Mutating a minibinder against a (2Fe-2S)-binding protein from Carbonactinospora thermoautotrophica

The target is this (2Fe-2S)-binding protein: MAWHAVMLEEDLWEGELVGVEVAGKKLILLNVGGEVRAFEDRCPHLGSPLSDGDLDGCTLTCAMHLWEFDALTGKGINPGNSQLTTVETRIVDGNIEVLLPES

The starting design is an 88-residue helical minibinder: DKLSKSAIRLIIKLAIKFGLGDKLKKILKVLKTMSKKEFKDLFYDGVKEYVKEYRKKHGDEKSSRELYQEARDKIGKKALKILLKRAQ

Co-folded model of the target and the binder:
């Protein structure tokens, strides 16, 4: 596991959802209420990119079939019993970093 | 240096919320020519300042999610007026 710098914290605005690729992995980053979260850019339904979805408050909605997730936890809301793959984040010197496998 | 899809969707939602749905075409035309820096100056800096000033005066009376929603609504209404003026 290694930390990778992705973008400046100041460039990910509250209410924003962006797709990024880091070390060959497609991720989303989002900011809810000043809290940054990262997940794999893949809806558990059929693998649709979450980066094409919508963030409204704390609700992240997949564009393809409108599955809804809690943006802070990644837990499915509608339907329930699903979970986004969480990627650990931290802030170092104003940069958002993500923790990814080394290979 | 283009605005994210989520930023554009946020402005669309605000325009609809404030009864400006019939002016969306004009608003979007202005947004498509706007840089990230211009949008930050127009909207996000105001949102952050609103939250900062609220915390200074009131502490933790509201959750961050509530406060950012309030800030987006108040600052967004002002931003929409400016965007419509630029569309003239």
């Amino acid at each position: 596991m290694a930390w990778h710098a992705v973008m400046l914290e100041e460039d990910l605005w509250e209410g924003e959802l962006v797709g990024v690729e880091v070390a060959g992995k497609k991720l989303i980053l989002l900011n809810v209420g000043g809290e940054v979260r990262a997940f794999e850019d893949r809806c558990p339904h059929l693998g649709s990119p979450l980066s094409d979805g919508d963030l409204d408050g704390c609700t992240l909605t997949c564009a393809m079939h409108l599955w809804e997730f809690d943006a802070l936890t990644g837990k499915g809301i509608n339907p329930g019993n699903s979970q986004l793959t969480t990627v650990e984040t931290r802030i170092v010197d104003g940069n958002i970093e993500v923790l990814l496998p080394e290979s | 240096d283009k605005l994210s899809k989520s930023a554009i969707r946020l402005i669309i939602k605000l325009a609809i919320k404030f009864g400006l749905g019939d002016k969306l075409k004009k608003i979007l035309k202005v947004l498509k020519t706007m840089s990230k820096k211009e949008f930050k100056d127009l909207f996000y800096d105001g949102v952050k300042e609103y939250v900062k000033e609220y915390r200074k005066k009131h502490g933790d009376e509201k959750s961050s999610r509530e406060l950012y929603q309030e800030a987006r609504d108040k600052i967004g209404k002002k931003a929409l007026k400016i965007l419509l003026k630029r569309a003239q």

The site is an acidic stretch of the target's surface. One part runs from helical D11 through a loop carrying W13 and E14 into a strand with G15, E16 and L17. Another runs from D52 and G53 into a strand with D54, L55 and D56. V32, G33 and C58 lie nearby.

At the start, the binder's S4 and first helix (K5, S6, R9 and K13) face the target's E16, L17 and D52 to D54. Its third helix gathers K36, F39, K40 and Y44 around the target's W13, and its fourth (S64, R65, Y68 and R72) covers the target's E14, V32, G33 and C58.

All structures and outcomes here are computed, so take them as plausible predictions that no measurement has checked. Mutations are always in the binder, and each design is built on and compared with the working design, meaning the best one so far.

The first design combines S6R, K40H and Y44I. The predicted effect is a much looser hold on the target, and no reliable bound arrangement emerges. In the starting design, S6 in the first helix lies against the target's E16 and L17 and hydrogen bonds to the L17 backbone, while K40 and Y44 rest on the target's W13. Arginine may be too large for the serine's place, but any of the three mutations could be responsible. None is kept.

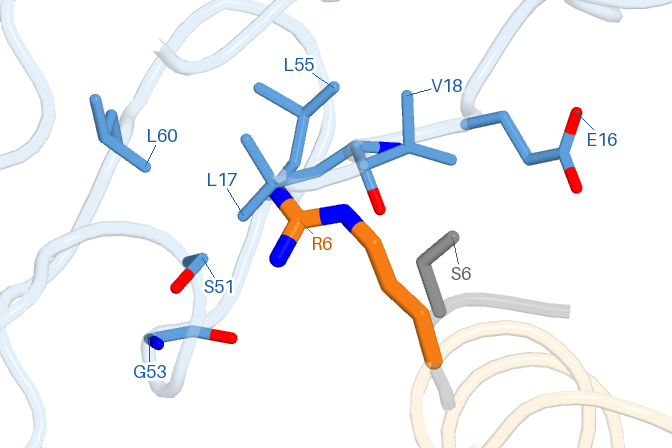
S6R near the target's E16 and L17, with the variant laid onto the earlier design's pose, the old side chain gray, the new one orange and target residues blue. Only one of the repeated predictions is pictured each time, with dashes for its possible hydrogen bonds; the text follows the consensus of the predictions, so the two can differ.

Y44L on its own, set against the working design, is predicted to be far worse. The tyrosine in the third helix lies against the target's W13, and with leucine there the binder has no dependable placement. Leucine is still hydrophobic, so greasiness alone seems insufficient at this position in the starting design. Y44 stays.

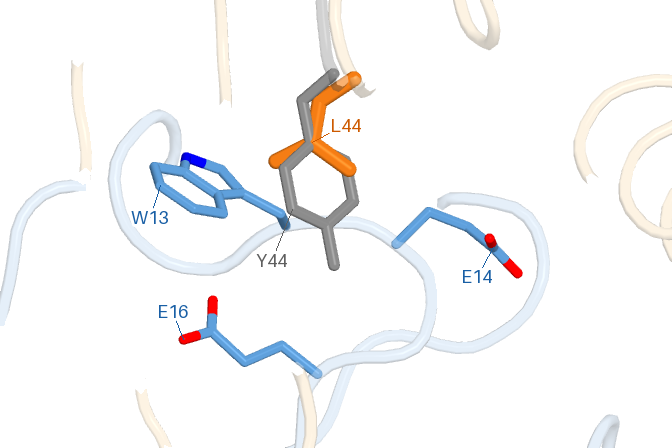
Y44L with the target's W13, E14 and E16.

For the K40D variant, we'd expect binding to be much weaker than the working design's. Lysine can lay its long hydrocarbon stem along the target's W13. Aspartate is short and brings a negative charge toward the target's E10 and D11, so lost packing and repulsion are both plausible causes. The complex is too uncertain to tell them apart, and K40 is retained.

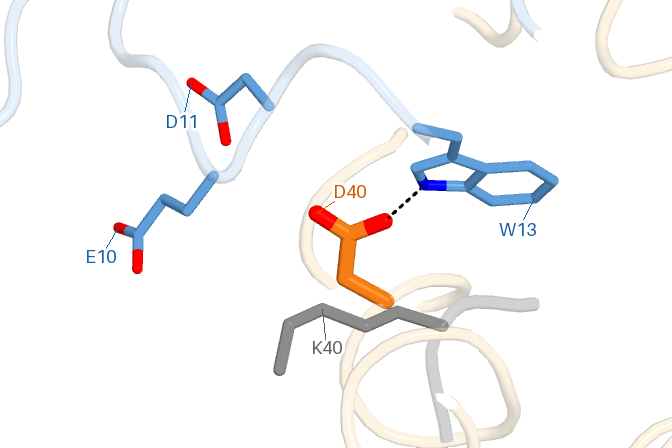
K40D with the target's E10, D11 and W13.

With S6A, K36R and Y44F together, the binder is expected to bind far less tightly. Alanine removes the hydroxyl of a serine that bonds to the target's L17 backbone, and the other two mutations alter side chains resting on the target's W13. Each looks conservative, yet the combination has no trustworthy bound structure and the blame can't be assigned. The starting sequence remains the working design.

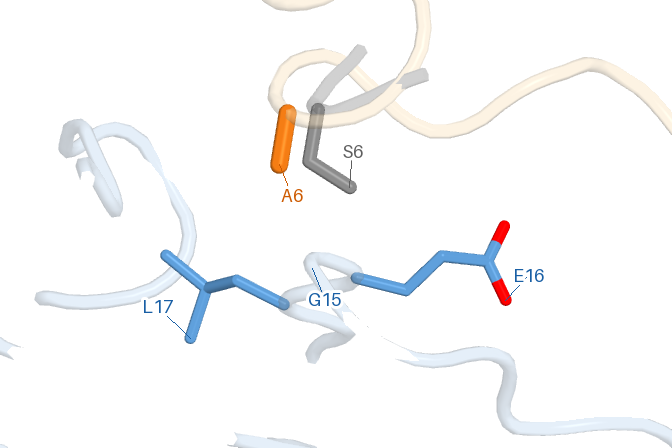
S6A with the target's G15, E16 and L17.

The next mutation is K13R, and the predicted hold is neither tighter nor looser. This first-helix lysine forms a salt bridge with the target's D54. Arginine keeps it, adds a salt bridge and packing with the target's D56, and hydrogen bonds to the L55 backbone. The extra contacts bring no clear benefit, perhaps because lysine already supplies the positive charge. The mutation is not adopted.

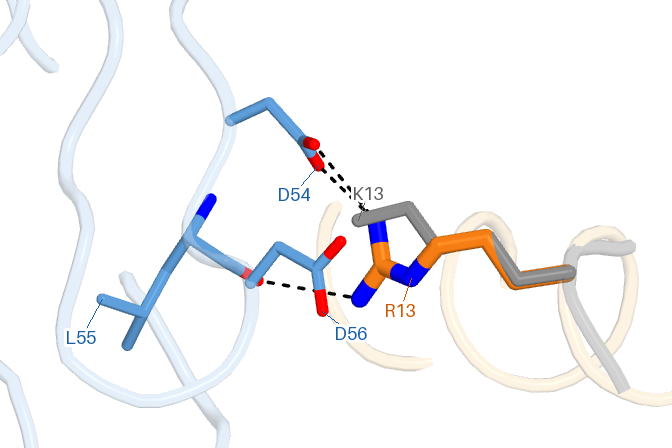
K13R with the target's D54, L55 and D56.

K36R alone comes out better than the working design in the prediction. The lysine in the third helix only packs against the target's W13. Arginine does that too, while hydrogen bonding to the target's D11 backbone and forming a salt bridge with E16. Its broad guanidinium group probably helps by tying these neighbors together, even though the binder's S4 stops packing on the target's E16 and its R9 loses a bond to the D52 backbone. K36R is carried forward, and it evidently isn't harmful by itself, despite belonging to the earlier triple mutant.

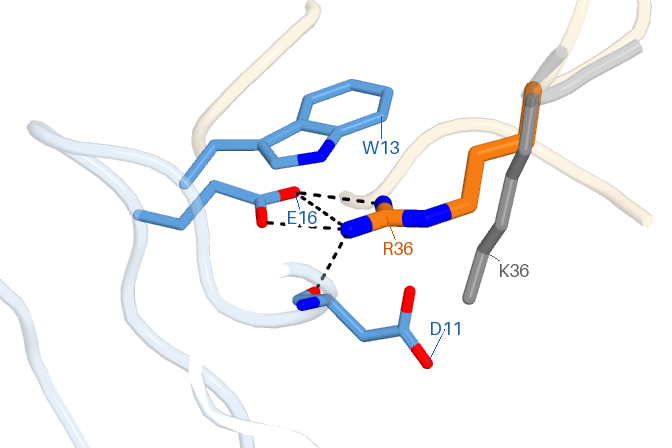
K36R with the target's D11, W13 and E16.

For Y68W, we'd expect weaker binding than the working design's. Tyrosine in the fourth helix lies over the target's E14 and G33, and tryptophan touches the same residues, so the contacts don't explain the loss. The larger ring may simply fit less comfortably. Y68 stays.

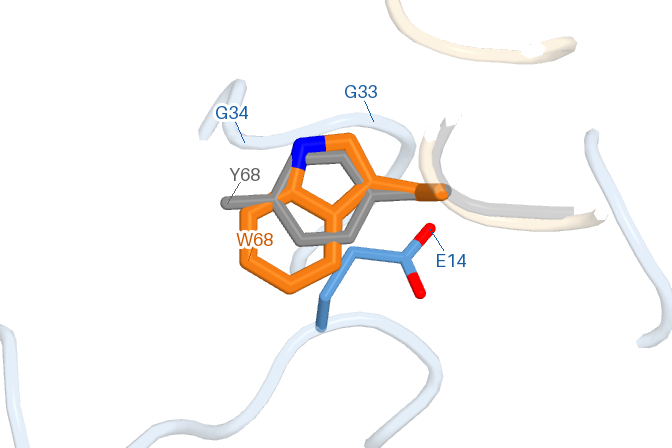
Y68W with the target's E14, G33 and G34.

With K13R, now on top of K36R, the binder is expected to bind about as tightly. In this background the lysine already reaches the target's D54, D56 and L55 backbone, and arginine reproduces those interactions. The two basic residues look interchangeable, and the working design is unchanged.

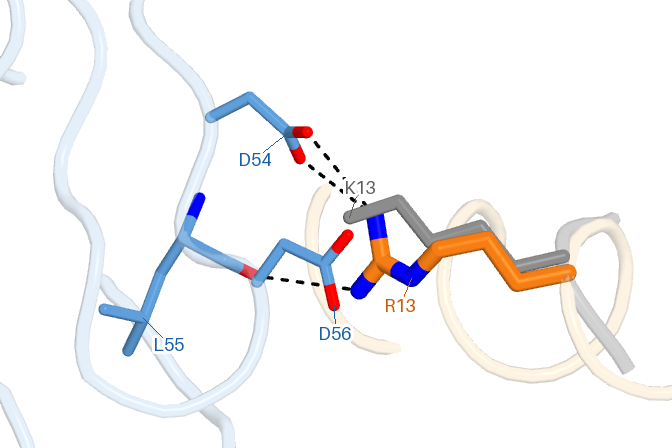
K13R with the target's D54, L55 and D56.

Next comes R36H, for which the predicted grip on the target is much looser. Histidine still bonds to the target's D11 backbone and packs against D11 and W13, but the salt bridge to E16 is gone. Elsewhere, the binder's R9 regains its bond to the target's D52 backbone and its R65 leaves V32. Being shorter and mostly uncharged, histidine probably can't serve the acidic side of this patch. R36 is retained.

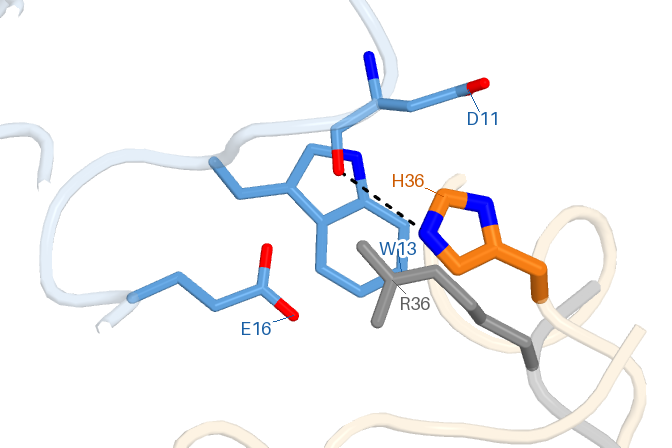
R36H with the target's D11, W13 and E16.

Compared with the working design, I11M is predicted to be roughly equivalent. Neither isoleucine nor methionine at this first-helix position makes a lasting contact with the target, so an even result is unsurprising. The mutation is dropped.

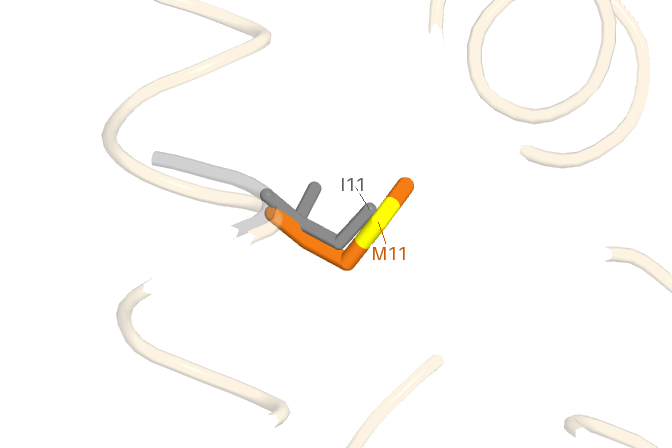
I11M, with no target residue close enough to be drawn.

For the variant combining A7L, L10M and K13R, we'd expect stronger binding than the working design's. All three sit in the first helix. A7 only grazes the target's E16, whereas leucine packs against both W13 and E16. L10 has no consistent contact, whereas methionine settles on the target's G15. R13 repeats the lysine's interactions, and the binder's R9 picks up packing on the target's D54 and a bond to the D52 backbone.

Since K13R was neutral alone, the new packing at positions 7 and 10 is the likelier explanation, though neither mutation is isolated. All three enter the working design.

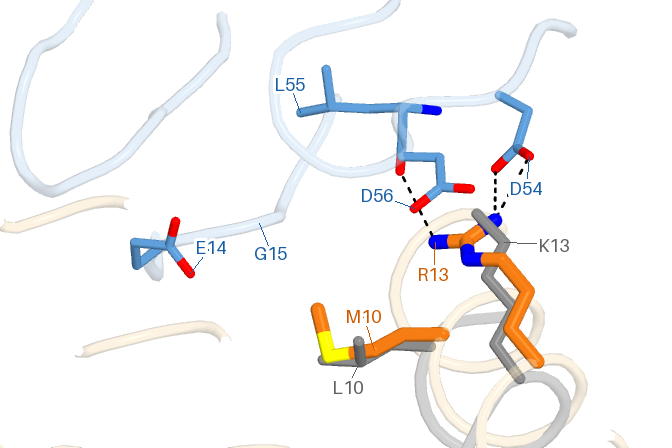
K13R and L10M with the target's E14, G15, D54, L55 and D56.

With M10N, the binder is expected to bind just about as tightly. Asparagine trades methionine's packing on the target's G15 for a hydrogen bond to that residue's backbone, while the binder's K5 and R9 lose their links to the target's D52. Glycine leaves the backbone accessible, which may be why either a polar or a nonpolar partner will do. M10 stays.

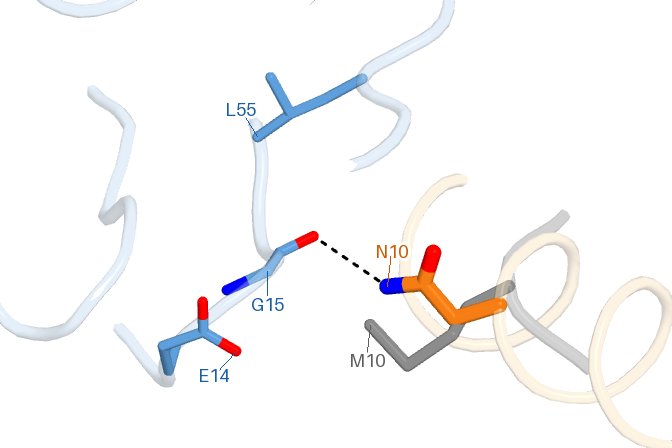
M10N with the target's E14, G15 and L55.

The mutation is now Y44V, and the predicted hold becomes tighter. In the current working design, Y44 packs on the target's W13 and hydrogen bonds to the E14 backbone. Valine keeps only the packing, and the binder's K5 and R9 let go of the target's D52, so the contacts don't account for the gain.

A compact side chain may let the helix sit better against the tryptophan. Leucine fared very badly here, but that was before the other mutations, so either shape or background could separate the two results. Y44V is carried forward.

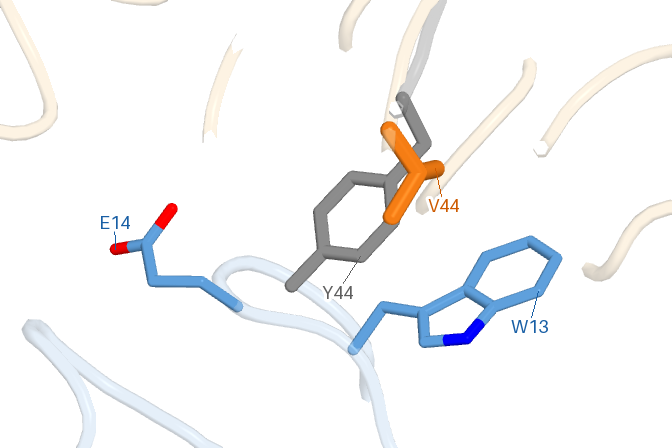
Y44V with the target's W13 and E14.

S4I, R13I and Y68Q together are predicted to be far worse than the working design, and leave no convincing complex. S4, in the loop before the first helix, hydrogen bonds to the target's E16, which an isoleucine side chain can't do. R13I removes the charge facing the target's D54 and D56, and Y68Q removes the ring over its E14 and G33. All three helices' surroundings may feel such changes, and the individual costs are unknown. None is kept.

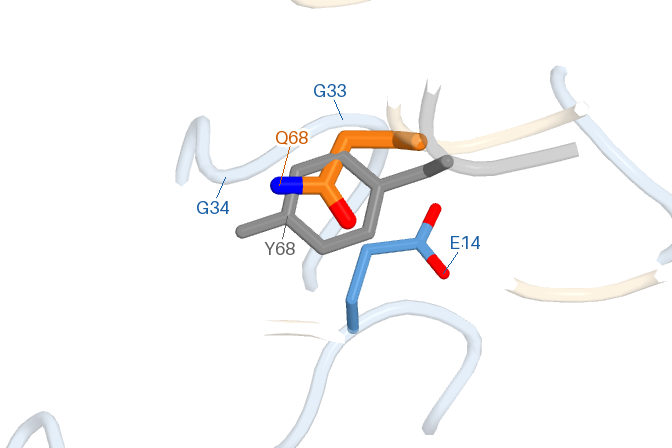
Y68Q near the target's E14, G33 and G34, with the variant laid onto the earlier design's pose.

For R9Y, we'd expect binding on par with the working design's. This first-helix arginine bonds to the target's G53 backbone and packs on D54. Tyrosine keeps the packing and loses the bond, while the binder's K5 recovers its salt bridge with the target's D52. Position 9 therefore doesn't seem to need a charge, although K5 may be compensating. R9 remains.

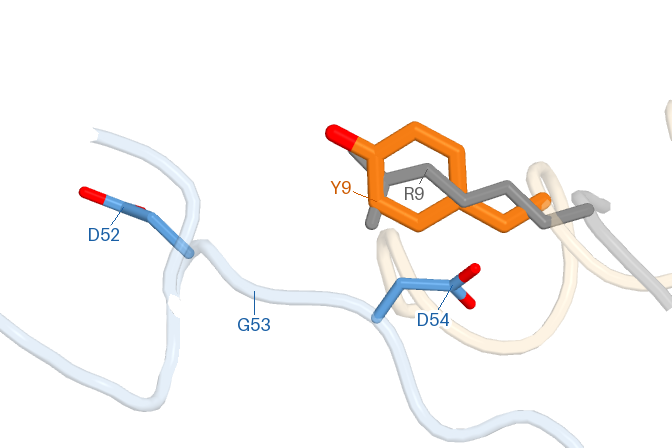
R9Y with the target's D52, G53 and D54.

With R13Q, the binder is expected to bind less tightly. Arginine's salt bridges to the target's D54 and D56 and its bond to the L55 backbone vanish, and glutamine merely brushes D56. The binder's R9 forms a salt bridge with the target's D54, apparently without making up the difference. Given that lysine and arginine perform alike, the likely requirement is a long, positive side chain. R13 stays.

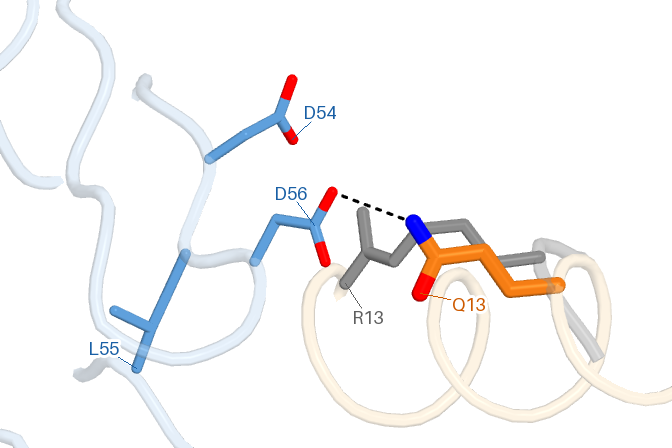
R13Q with the target's D54, L55 and D56.

Changing Y68 to threonine, Y68T, is predicted to loosen the hold greatly. Threonine still touches the target's E14 but no longer covers G33. The binder's S64 also comes off the target's G33, and its R65 off V32, which suggests that the tyrosine helps seat this whole part of the fourth helix. With tryptophan also worse, the position seems to want a ring of about tyrosine's size. Y68 is retained.

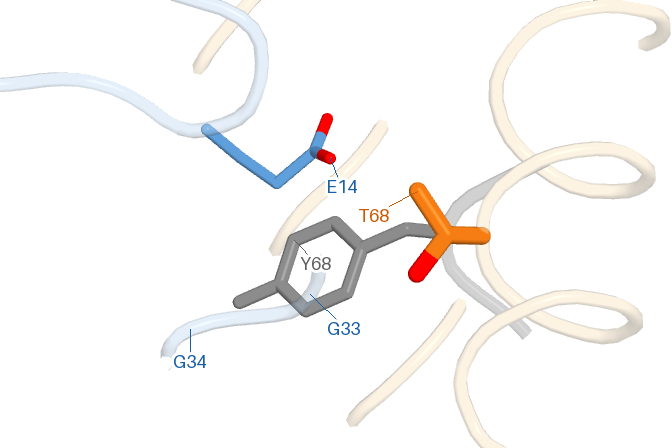
Y68T with the target's E14, G33 and G34.

R36Q, measured only by prediction against the working design, is far worse. Glutamine hardly reaches the target's W13 and keeps neither the bond to the D11 backbone nor the salt bridge with E16. Together with the histidine and lysine results, this suggests that both positive charge and arginine's wide, flat end matter. R36 stays.

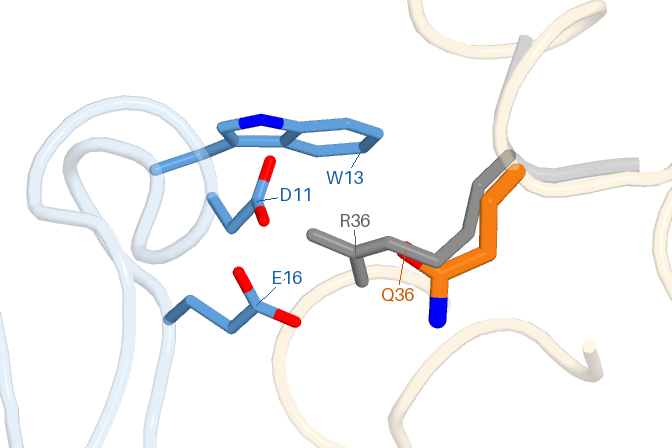
R36Q with the target's D11, W13 and E16.

For the variant with K40D, S64K and Y68L, we'd expect much weaker binding than the working design's, and no credible bound arrangement is found. It replaces the lysine on the target's W13 with an acid, puts a long side chain where serine meets the target's G33, and removes the ring over E14 and G33. K40D was very damaging alone in the starting design and might be enough here, so little can be concluded about the other two. None is adopted.

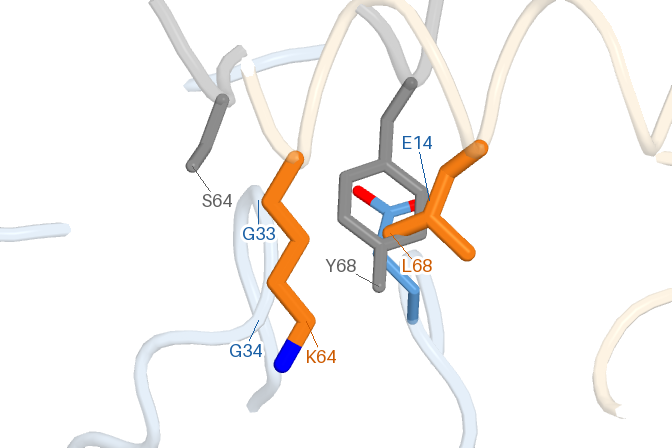
Y68L and S64K with the target's E14, G33 and G34.

The best design overall carries A7L, L10M, K13R, K36R and Y44V. It is predicted to bind far better than the starting design, and its interface is modelled with confidence.

Its sequence is: DKLSKSLIRMIIRLAIKFGLGDKLKKILKVLKTMSRKEFKDLFVDGVKEYVKEYRKKHGDEKSSRELYQEARDKIGKKALKILLKRAQ

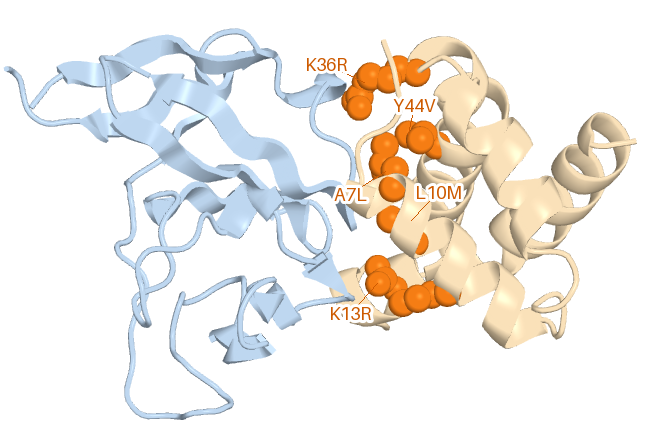
The whole final complex, with the target pale blue, the binder pale orange and the side chains that differ from the start as orange spheres.

The predictions favor a binder that surrounds the target's W13 and answers the nearby acids with positive charge. The clearest preference is arginine at binder position 36, linking the target's D11, W13 and E16. The binder's L7, F39, K40 and V44 complete the packing around that tryptophan, although position 44 is sensitive and valine was tested only in an already improved background. Position 13 favors lysine or arginine against the target's D54 and D56, and position 68 favors tyrosine over its E14 and G33.

The binder's S4 and S6 hydrogen bond to the target's E16 and L17 and seem prudent to keep, though they were only changed in combinations. There is more freedom at position 9 (arginine or tyrosine), position 10 (methionine or asparagine) and position 11, which makes no steady contact. The predictions argue against aspartate at 40, histidine or glutamine at 36, glutamine at 13, threonine or tryptophan at 68 and, at least in the starting background, leucine at 44.